Engineer: The target is a hemerythrin-like domain-containing protein from Salinisphaera.

Target sequence: MHDISEALRLPNRETLPPEIAFLRERYPKSRWQVHENYGELAAFWLEVHDSLRAQGGALQRMAREFREGERGGATAFQRTFMPRLGHYLQHLEGHHHIEDAHYFPRVRALDRRMRVGFDLLENDHEIIQAAVLHAADSARALMQALARGEDAGRFAADDYIADADRLLALLAQHLTDEEDLVIPGMLEYTERPLR

Starting minibinder: DDEIFFFLLKIVFDFHYNAFLAYFENGMEGALKLYSKDFIKLIKKVSKIVLKAKSWDDFSEEDKEFLRKAYKILKKIRQ

This is the structural model for those sequences.
């Protein structure tokens, strides 16, 4: 009997087990880009993931600097933060939708041993979506508090920052684990079956 | 100038979304139906500069000058 589902759920996961990330040792990350099957799809997929990491971090730093900085920053923060957060979260959701609807079925079909890993990755997207909704809700509450005054906003920022930290930790683990399945899968079987 | 930065970020995110979907359907040929090679080259240069920044103030004056030119070109194309 295998009881890995609870330990392998995204909030509890520190790394994929070797039996799930079964190509990771054959295709170590340091050798991905020199592999003859490393192509345009792998490079672009990693580029999109890097953009998700980078802009998530930038938004988190923006909120922390508002919370921890000197008074007087509320107007600038208010003007730029919510549109950028909304755009980022929509981009993240859209990326996961394309993966779930189009790419993951094809990567999953490359090898029977992909099935458990991709069941986990699809579930990760549900967990991340719930964290997205929590962060969006606390961001709205932050903006409402800012409308009452900068001090109220700065205290309300603590709840948003906690939600953002959780979302980004989940995302960091998820993106790393996905890359450890997807990229080695494309190196082993080429990118052609994915389109 | 935050307006320029936000516009360019949106263009990069739209490119990532649409090209990722188009690649699934038709590979590089599908992406080229949506975006010219020159457009893709410009977007890739823009993305290298903008994706790690918190605000317009993070950019060097040289990068700001480039981003203003890219904004002008990309805004015209989107119209």
């Amino acid at each position: 009997m295998h009881d890995i589902s609870e330990a392998l759920r995204l909030p509890n996961r520190e790394t994929l087990p070797p039996e799930i990330a079964f190509l990771r040792e054959r295709y170590p990350k340091s050798r991905w880009q020199v592999h003859e099957n490393y192509g345009e799809l792998a490079a672009f997929w990693l580029e999109v993931h890097d953009s998700l990491r980078a802009q998530g971090g930038a938004l988190q730093r923006m909120a922390r600097e508002f919370r921890e900085g000197e008074r007087g920053g509320a107007t600038a923060f208010q003007r730029t933060f919510m549109p950028r957060l909304g755009h980022y979260l929509q981009h993240l959701e859209g990326h996961h939708h394309i993966e779930d609807a189009h790419y993951f079925p094809r990567v999953r079909a490359l090898d029977r041993r992909m099935r458990v890993g991709f069941d986990l990755l699809e579930n990760d997207h549900e967990i991340i979506q719930a964290a997205v909704l929590h962060a969006a809700d606390s961001a709205r509450a932050l903006m409402q508090a800012l409308a009452r005054g900068e001090d109220a906003g700065r205290f309300a920022a603590d709840d948003y920052i906690a939600d953002a930290d959780r979302l980004l930790a989940l995302l960091a683990q998820h993106l790393t684990d996905e890359e450890d399945l997807v990229i080695p899968g494309m190196l082993e079987y080429t990118e052609r079956p994915l389109r | 100038d935050d307006e320029i930065f936000f516009f360019l970020l949106k263009i990069v995110f739209d490119f990532h979304y649409n090209a990722f979907l188009a690649y699934f359907e038709n590979g590089m040929e599908g992406a080229l139906k949506l975006y010219s090679k020159d457009f893709i080259k410009l977007i890739k240069k823009v993305s290298k500069i903008v994706l790690k920044a918190k605000s317009w103030d993070d950019f060097s004056e040289e990068d700001k000058e480039f981003l203003r030119k890219a904004y002008k070109i990309l805004k015209k194309i989107r119209q």

Analyst: All structures and binding outcomes discussed here are computed predictions, not measurements.

Engineer: How does the binder fare with Y17W and E25W together?

Analyst: It ranks far worse than the start. In the binder's first helix, Y17 rests against target G94 and I98, while E25 makes no lasting contact. The mutant cannot be placed reliably on the target, and neither change can be blamed alone.

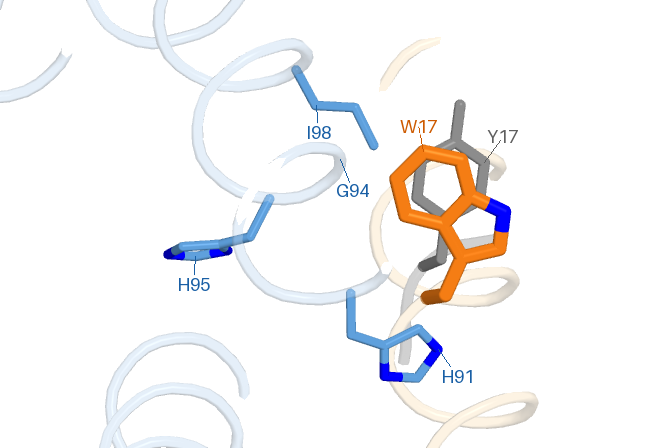
Binder Y17W beside target H91, G94, H95 and I98, with the old side chain gray, the new one orange and target residues blue. These views use one predicted model apiece and draw its polar contacts as dashes; a bond that most other predictions lack is treated as absent in the text.

Engineer: What about G27Y?

Analyst: This also ranks far worse. Binder G27 sits in a loop and only grazes target R195. With tyrosine there is no dependable pose, perhaps because the loop needs glycine's small size or backbone freedom.

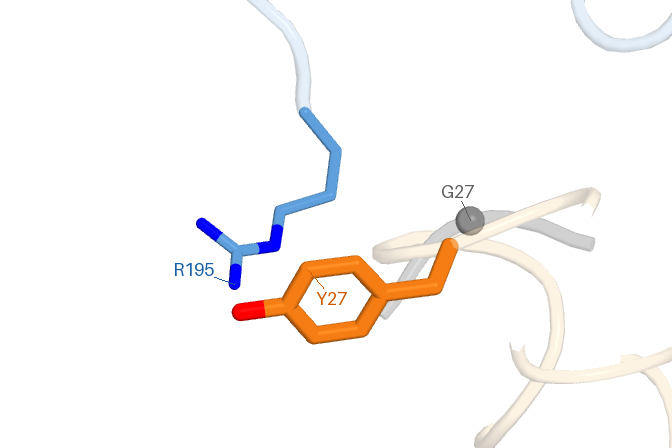
Binder G27Y near target R195, with the mutant laid onto the earlier design's pose.

Engineer: And L9S with F13S?

Analyst: The ranking hardly moves, so the start remains the incumbent. In the first helix, binder L9 lies against target Q55 and R84, and binder F13 against target Q55, H87 and H91. S9 only brushes Q55, but S13 hydrogen-bonds to target S51 and Q55. Elsewhere, hydrogen bonds shift and binder D2 loses its salt bridge to target R79. The new polar contacts may offset the losses.

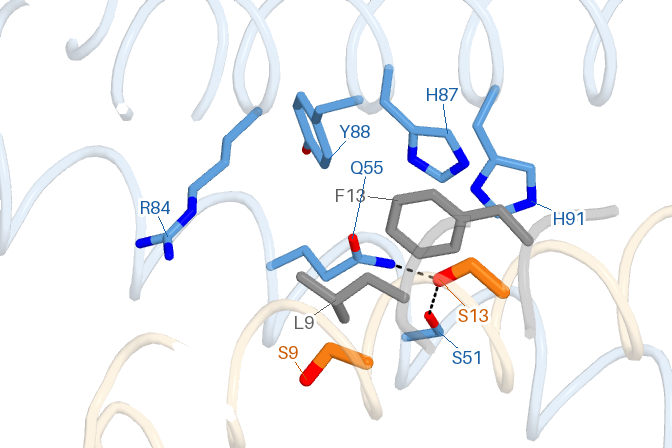
Binder F13S and L9S among target S51, Q55, R84, H87, Y88 and H91.

Engineer: What does F20A do?

Analyst: It ranks level with the incumbent and is not kept. Binder F20, in the first helix, nestles among target F44, W45, H95, I98, E99 and Y103. Alanine retains just the I98 contact and the backbone hydrogen bond to Y103. The contacts do not explain why losing so much packing costs so little.

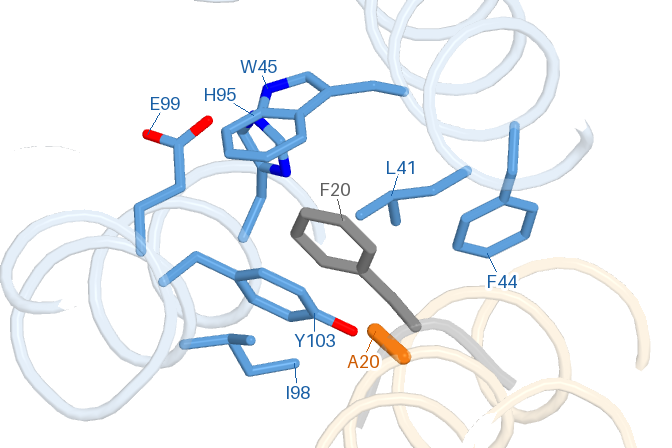
Binder F20A with target F44, W45, H95, I98 and Y103.

Engineer: Suppose Y17W is paired with A53S.

Analyst: That mutant ranks far worse. Binder A53, in a loop, lightly touches target A58 and R84, and the new contacts are too uncertain to read. Tryptophan may be too bulky against target G94 and I98, but both mutants carrying it include a second change.

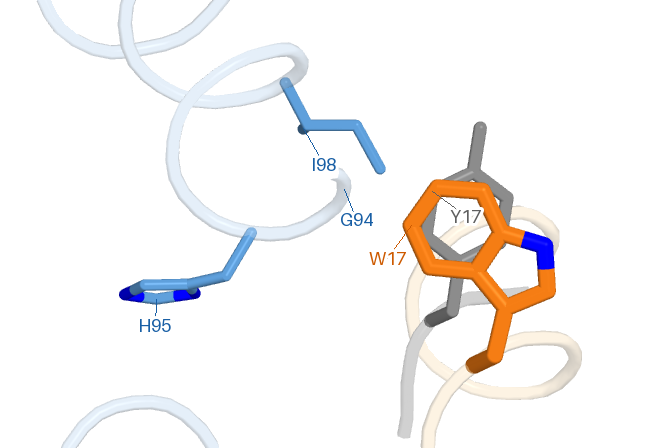
Binder Y17W next to target G94, H95 and I98.

Engineer: How about F6W with F20G?

Analyst: The pair ranks far worse. Binder F6 leans on target P83 and R84 from early in the first helix, and the mutant has no trustworthy placement. Glycine at 20 could loosen the helix where alanine would not, though W6 may also contribute.

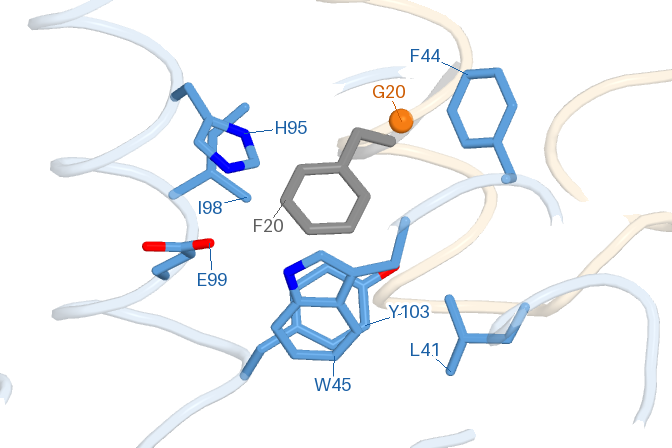
Binder F20G near target F44, W45, I98 and Y103, with the mutant overlaid on the earlier design's pose.

Engineer: And F20N with L51H?

Analyst: Again it ranks far worse, with no reliable pose. Binder L51, in the third helix, contacts target S51 and Q55. Both changes put polar groups where hydrophobic side chains were packed, so either could be responsible.

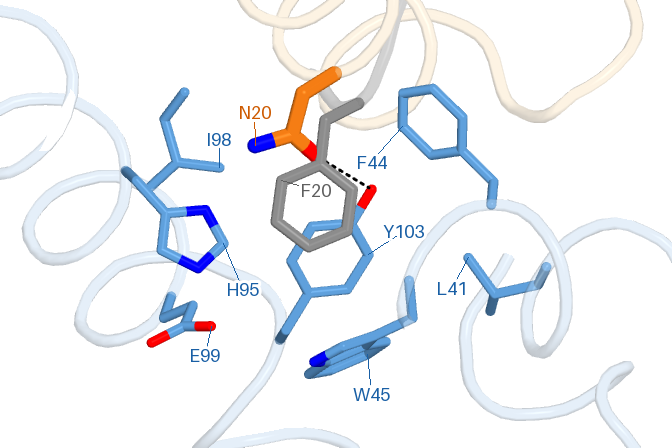
Binder F20N among target F44, W45, H95, I98 and Y103.

Engineer: What happens with F20V and S55G?

Analyst: They rank far worse. Binder S55 is a loop residue that only skims target R84, so the heavily packed position 20 is the likelier cause. The mutant's pose is uncertain, however, and this pair cannot separate the two.

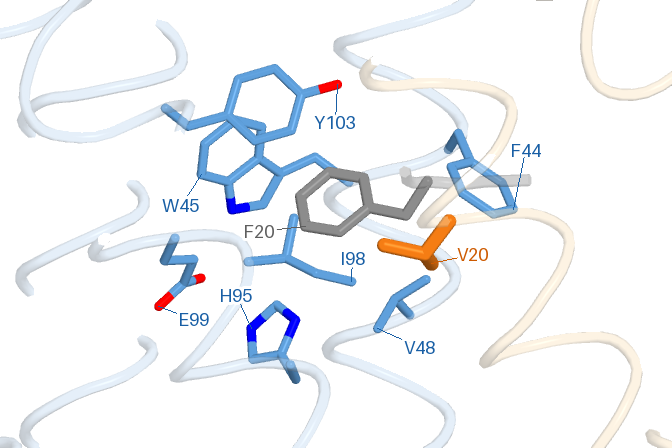
Binder F20V with target F44, W45, V48, I98 and Y103.

Engineer: Where does Y23V land?

Analyst: About even with the incumbent, which stays. Binder Y23, late in the first helix, rests on target L41. Valine scarcely reaches it, but binder M28 now packs there, which may compensate.

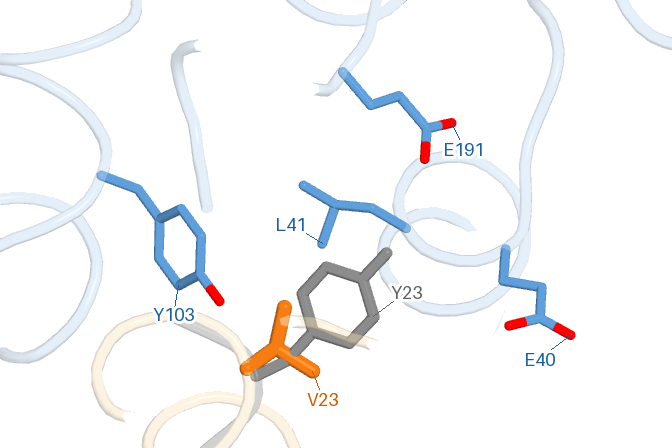
Binder Y23V near target E40, L41, Y103 and E191.

Engineer: What about F20Y?

Analyst: It ranks far worse, and no pose is dependable. Tyrosine adds only a hydroxyl, so the pocket around target F44, W45 and H95 may lack room or a hydrogen-bond partner for it.

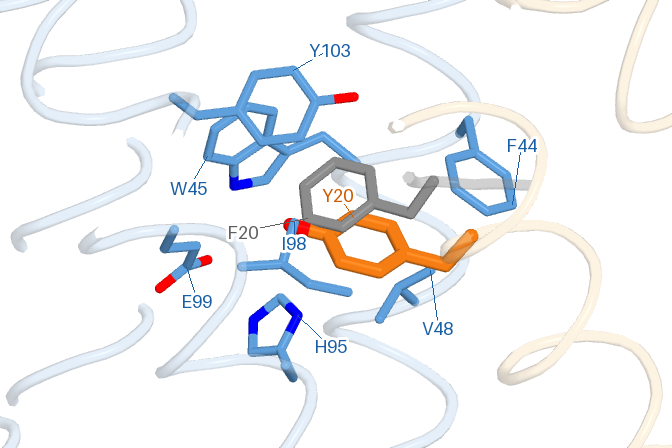
Binder F20Y among target F44, W45, V48, H95 and E99.

Engineer: And Y17F?

Analyst: That ranks worse. The ring that lay against target G94 and I98 remains, yet the binder is no longer placed with confidence. The hydroxyl appears to matter, though the contacts do not show why.

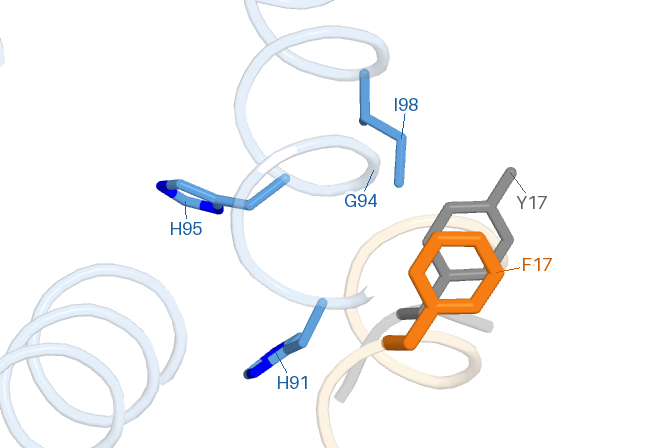
Binder Y17F beside target H91, G94, H95 and I98.

Engineer: How does F20V do alone?

Analyst: It ranks far worse, so valine needs no help from S55G to do harm. There is no reliable pose to inspect. Since alanine is tolerated, lost bulk is an insufficient explanation. Valine's branching near the backbone may suit the helix or the pocket poorly.

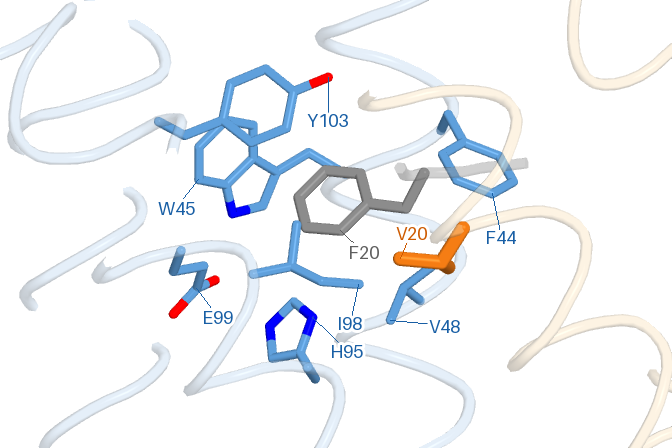
Binder F20V surrounded by target F44, W45, H95, I98 and Y103.

Engineer: What comes of K54D with S55Y?

Analyst: This mutant ranks far better and becomes the incumbent. In the binder's loop, K54 formed a salt bridge with target E65. D54 pairs with target R61 instead, although it sits near E65's like charge. Where S55 barely reached the target, Y55 lies against target M62, R71 and A76, and binder D58 gains a salt bridge to R71. Both added packing and charge pairing plausibly help, but neither change is isolated.

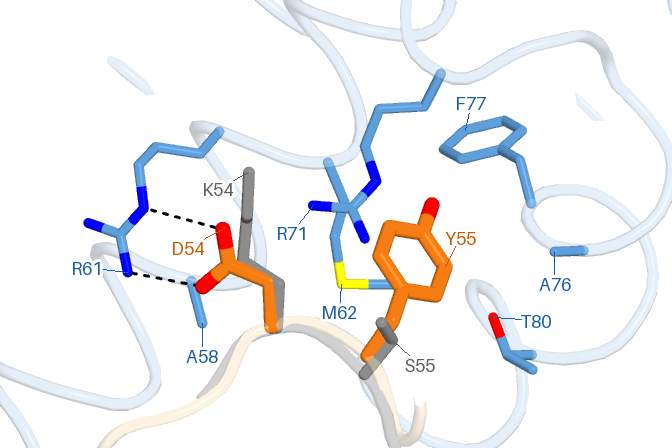
Binder K54D and S55Y with target A58, R61, M62, R71, A76, F77 and T80.

Engineer: On that background, what does L9V do?

Analyst: The ranking is essentially unchanged, and L9 stays. The shorter valine gives up leucine's contact with target R84 and just grazes target Q55, while binder L51 shifts its packing from target S51 to A54. Position 9 seems to contribute little.

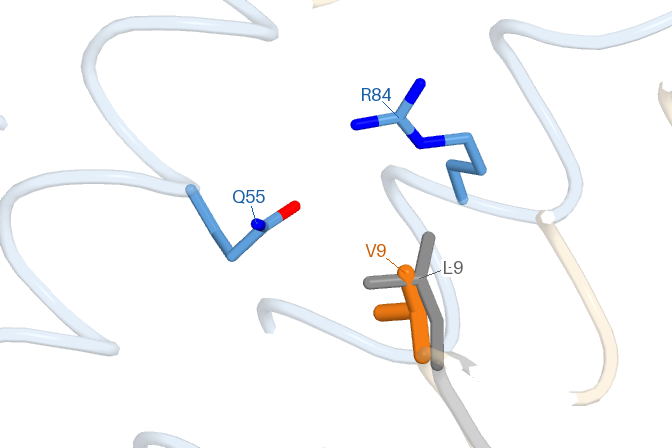
Binder L9V near target Q55 and R84.

Engineer: And F24Y?

Analyst: It ranks alongside the incumbent and is not carried forward. Near the end of the binder's first helix, either ring lies against target H102, Y103 and R106. Tyrosine adds a hydrogen bond to R106, which may merely replace bonds to water.

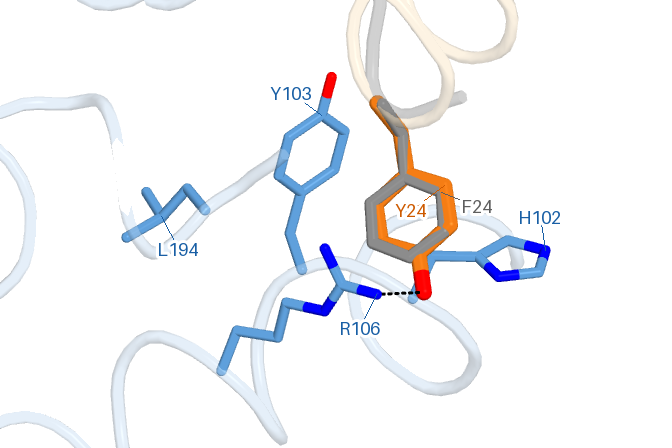
Binder F24Y beside target H102, Y103, R106 and L194.

Engineer: How about F5W with H16R?

Analyst: Together they rank worse. Both lie in the binder's first helix. W5 keeps the contact with target R84 and adds T80. R16 keeps histidine's contacts with target F44, V48 and S51 and adds H91. However, binder F6 and L9 lose their packing against R84, and binder D2 against T80. The larger side chains may displace their neighbours, though the blame cannot be divided.

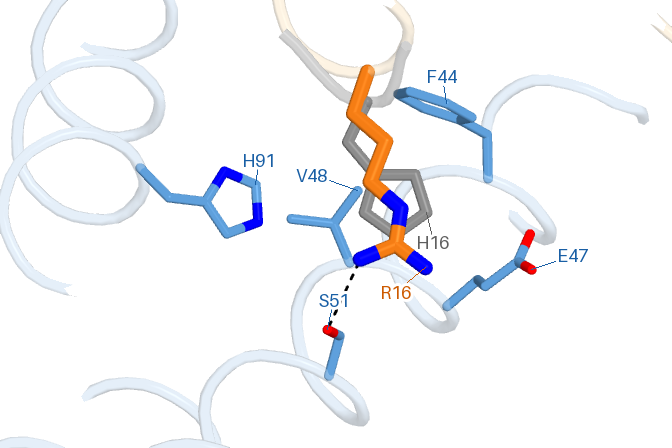
Binder H16R among target F44, E47, V48, S51 and H91.

Engineer: What does F13N do?

Analyst: It ranks better and takes over as the incumbent. Binder F13 was packed against target Q55, H87, Y88 and H91, all able to hydrogen-bond. Asparagine still touches both histidines and forms hydrogen bonds with them and Q55. Binder H16 also switches its hydrogen bond from target S51 to E47. An amide seems to suit this polar patch, consistent with serine being tolerated here alongside L9S.

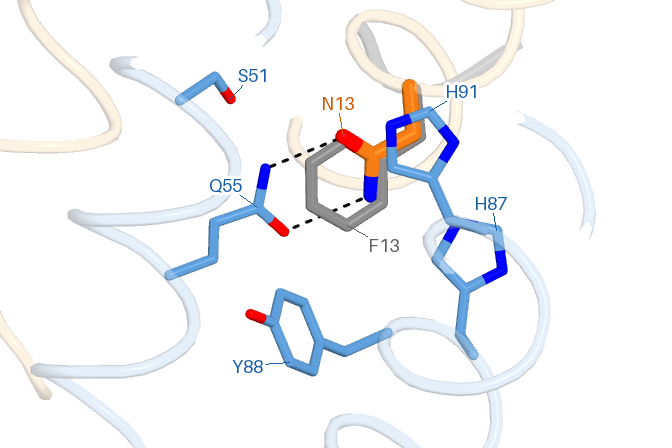
Binder F13N with target S51, Q55, H87, Y88 and H91.

Engineer: And L21E?

Analyst: It makes no real difference to the ranking, so L21 stays. Both side chains reach target I98 from the first helix, and glutamate's carbon stem may stand in for leucine.

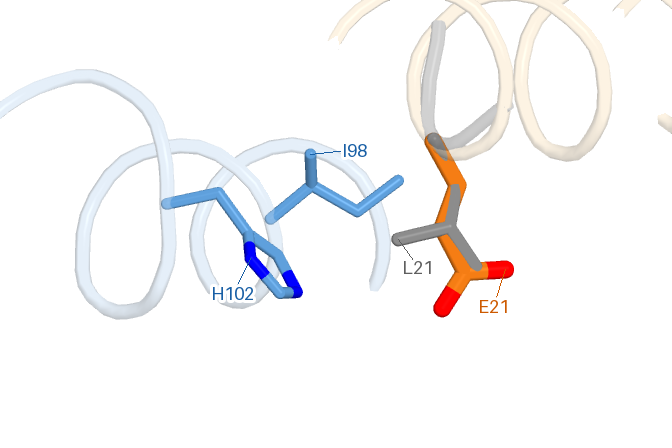
Binder L21E near target I98 and H102.

Engineer: Which design is best overall?

Analyst: The one carrying F13N, K54D and S55Y. It ranks far better than the start, and its interface is predicted with confidence.

Its sequence: DDEIFFFLLKIVNDFHYNAFLAYFENGMEGALKLYSKDFIKLIKKVSKIVLKADYWDDFSEEDKEFLRKAYKILKKIRQ

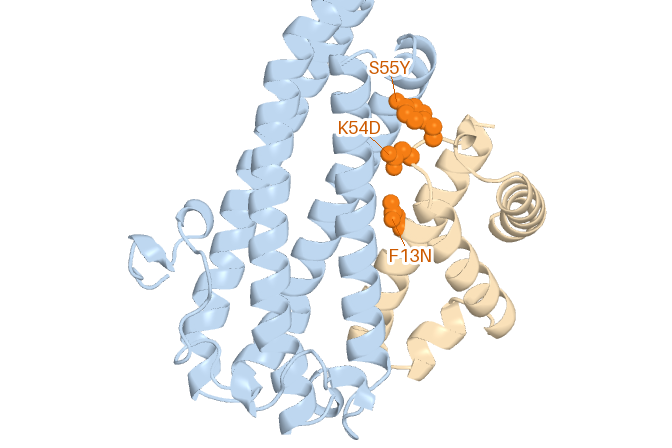
The whole final complex, with the target pale blue, the binder pale orange and the side chains changed by F13N, K54D and S55Y as orange spheres.

Engineer: So what does this target want from a binder?

Analyst: The predictions favor a long helix with asparagine at 13 for target Q55, H87 and H91, tyrosine at 17 against target G94 and I98, and phenylalanine at 20 in the pocket by target F44 and W45, although alanine ranks similarly there. In the binder's loop, they favor D54 and Y55 together, giving an acid for target R61 and a ring for the surface around target M62 and A76. Binder positions 9, 21, 23 and 24 tolerate the substitutions tried.

They argue against valine or tyrosine at 20, phenylalanine at 17 and tyrosine at 27. Tryptophan at 17, glycine or asparagine at 20, and larger residues at 5 and 16 are also suspect, though that evidence comes only from paired changes.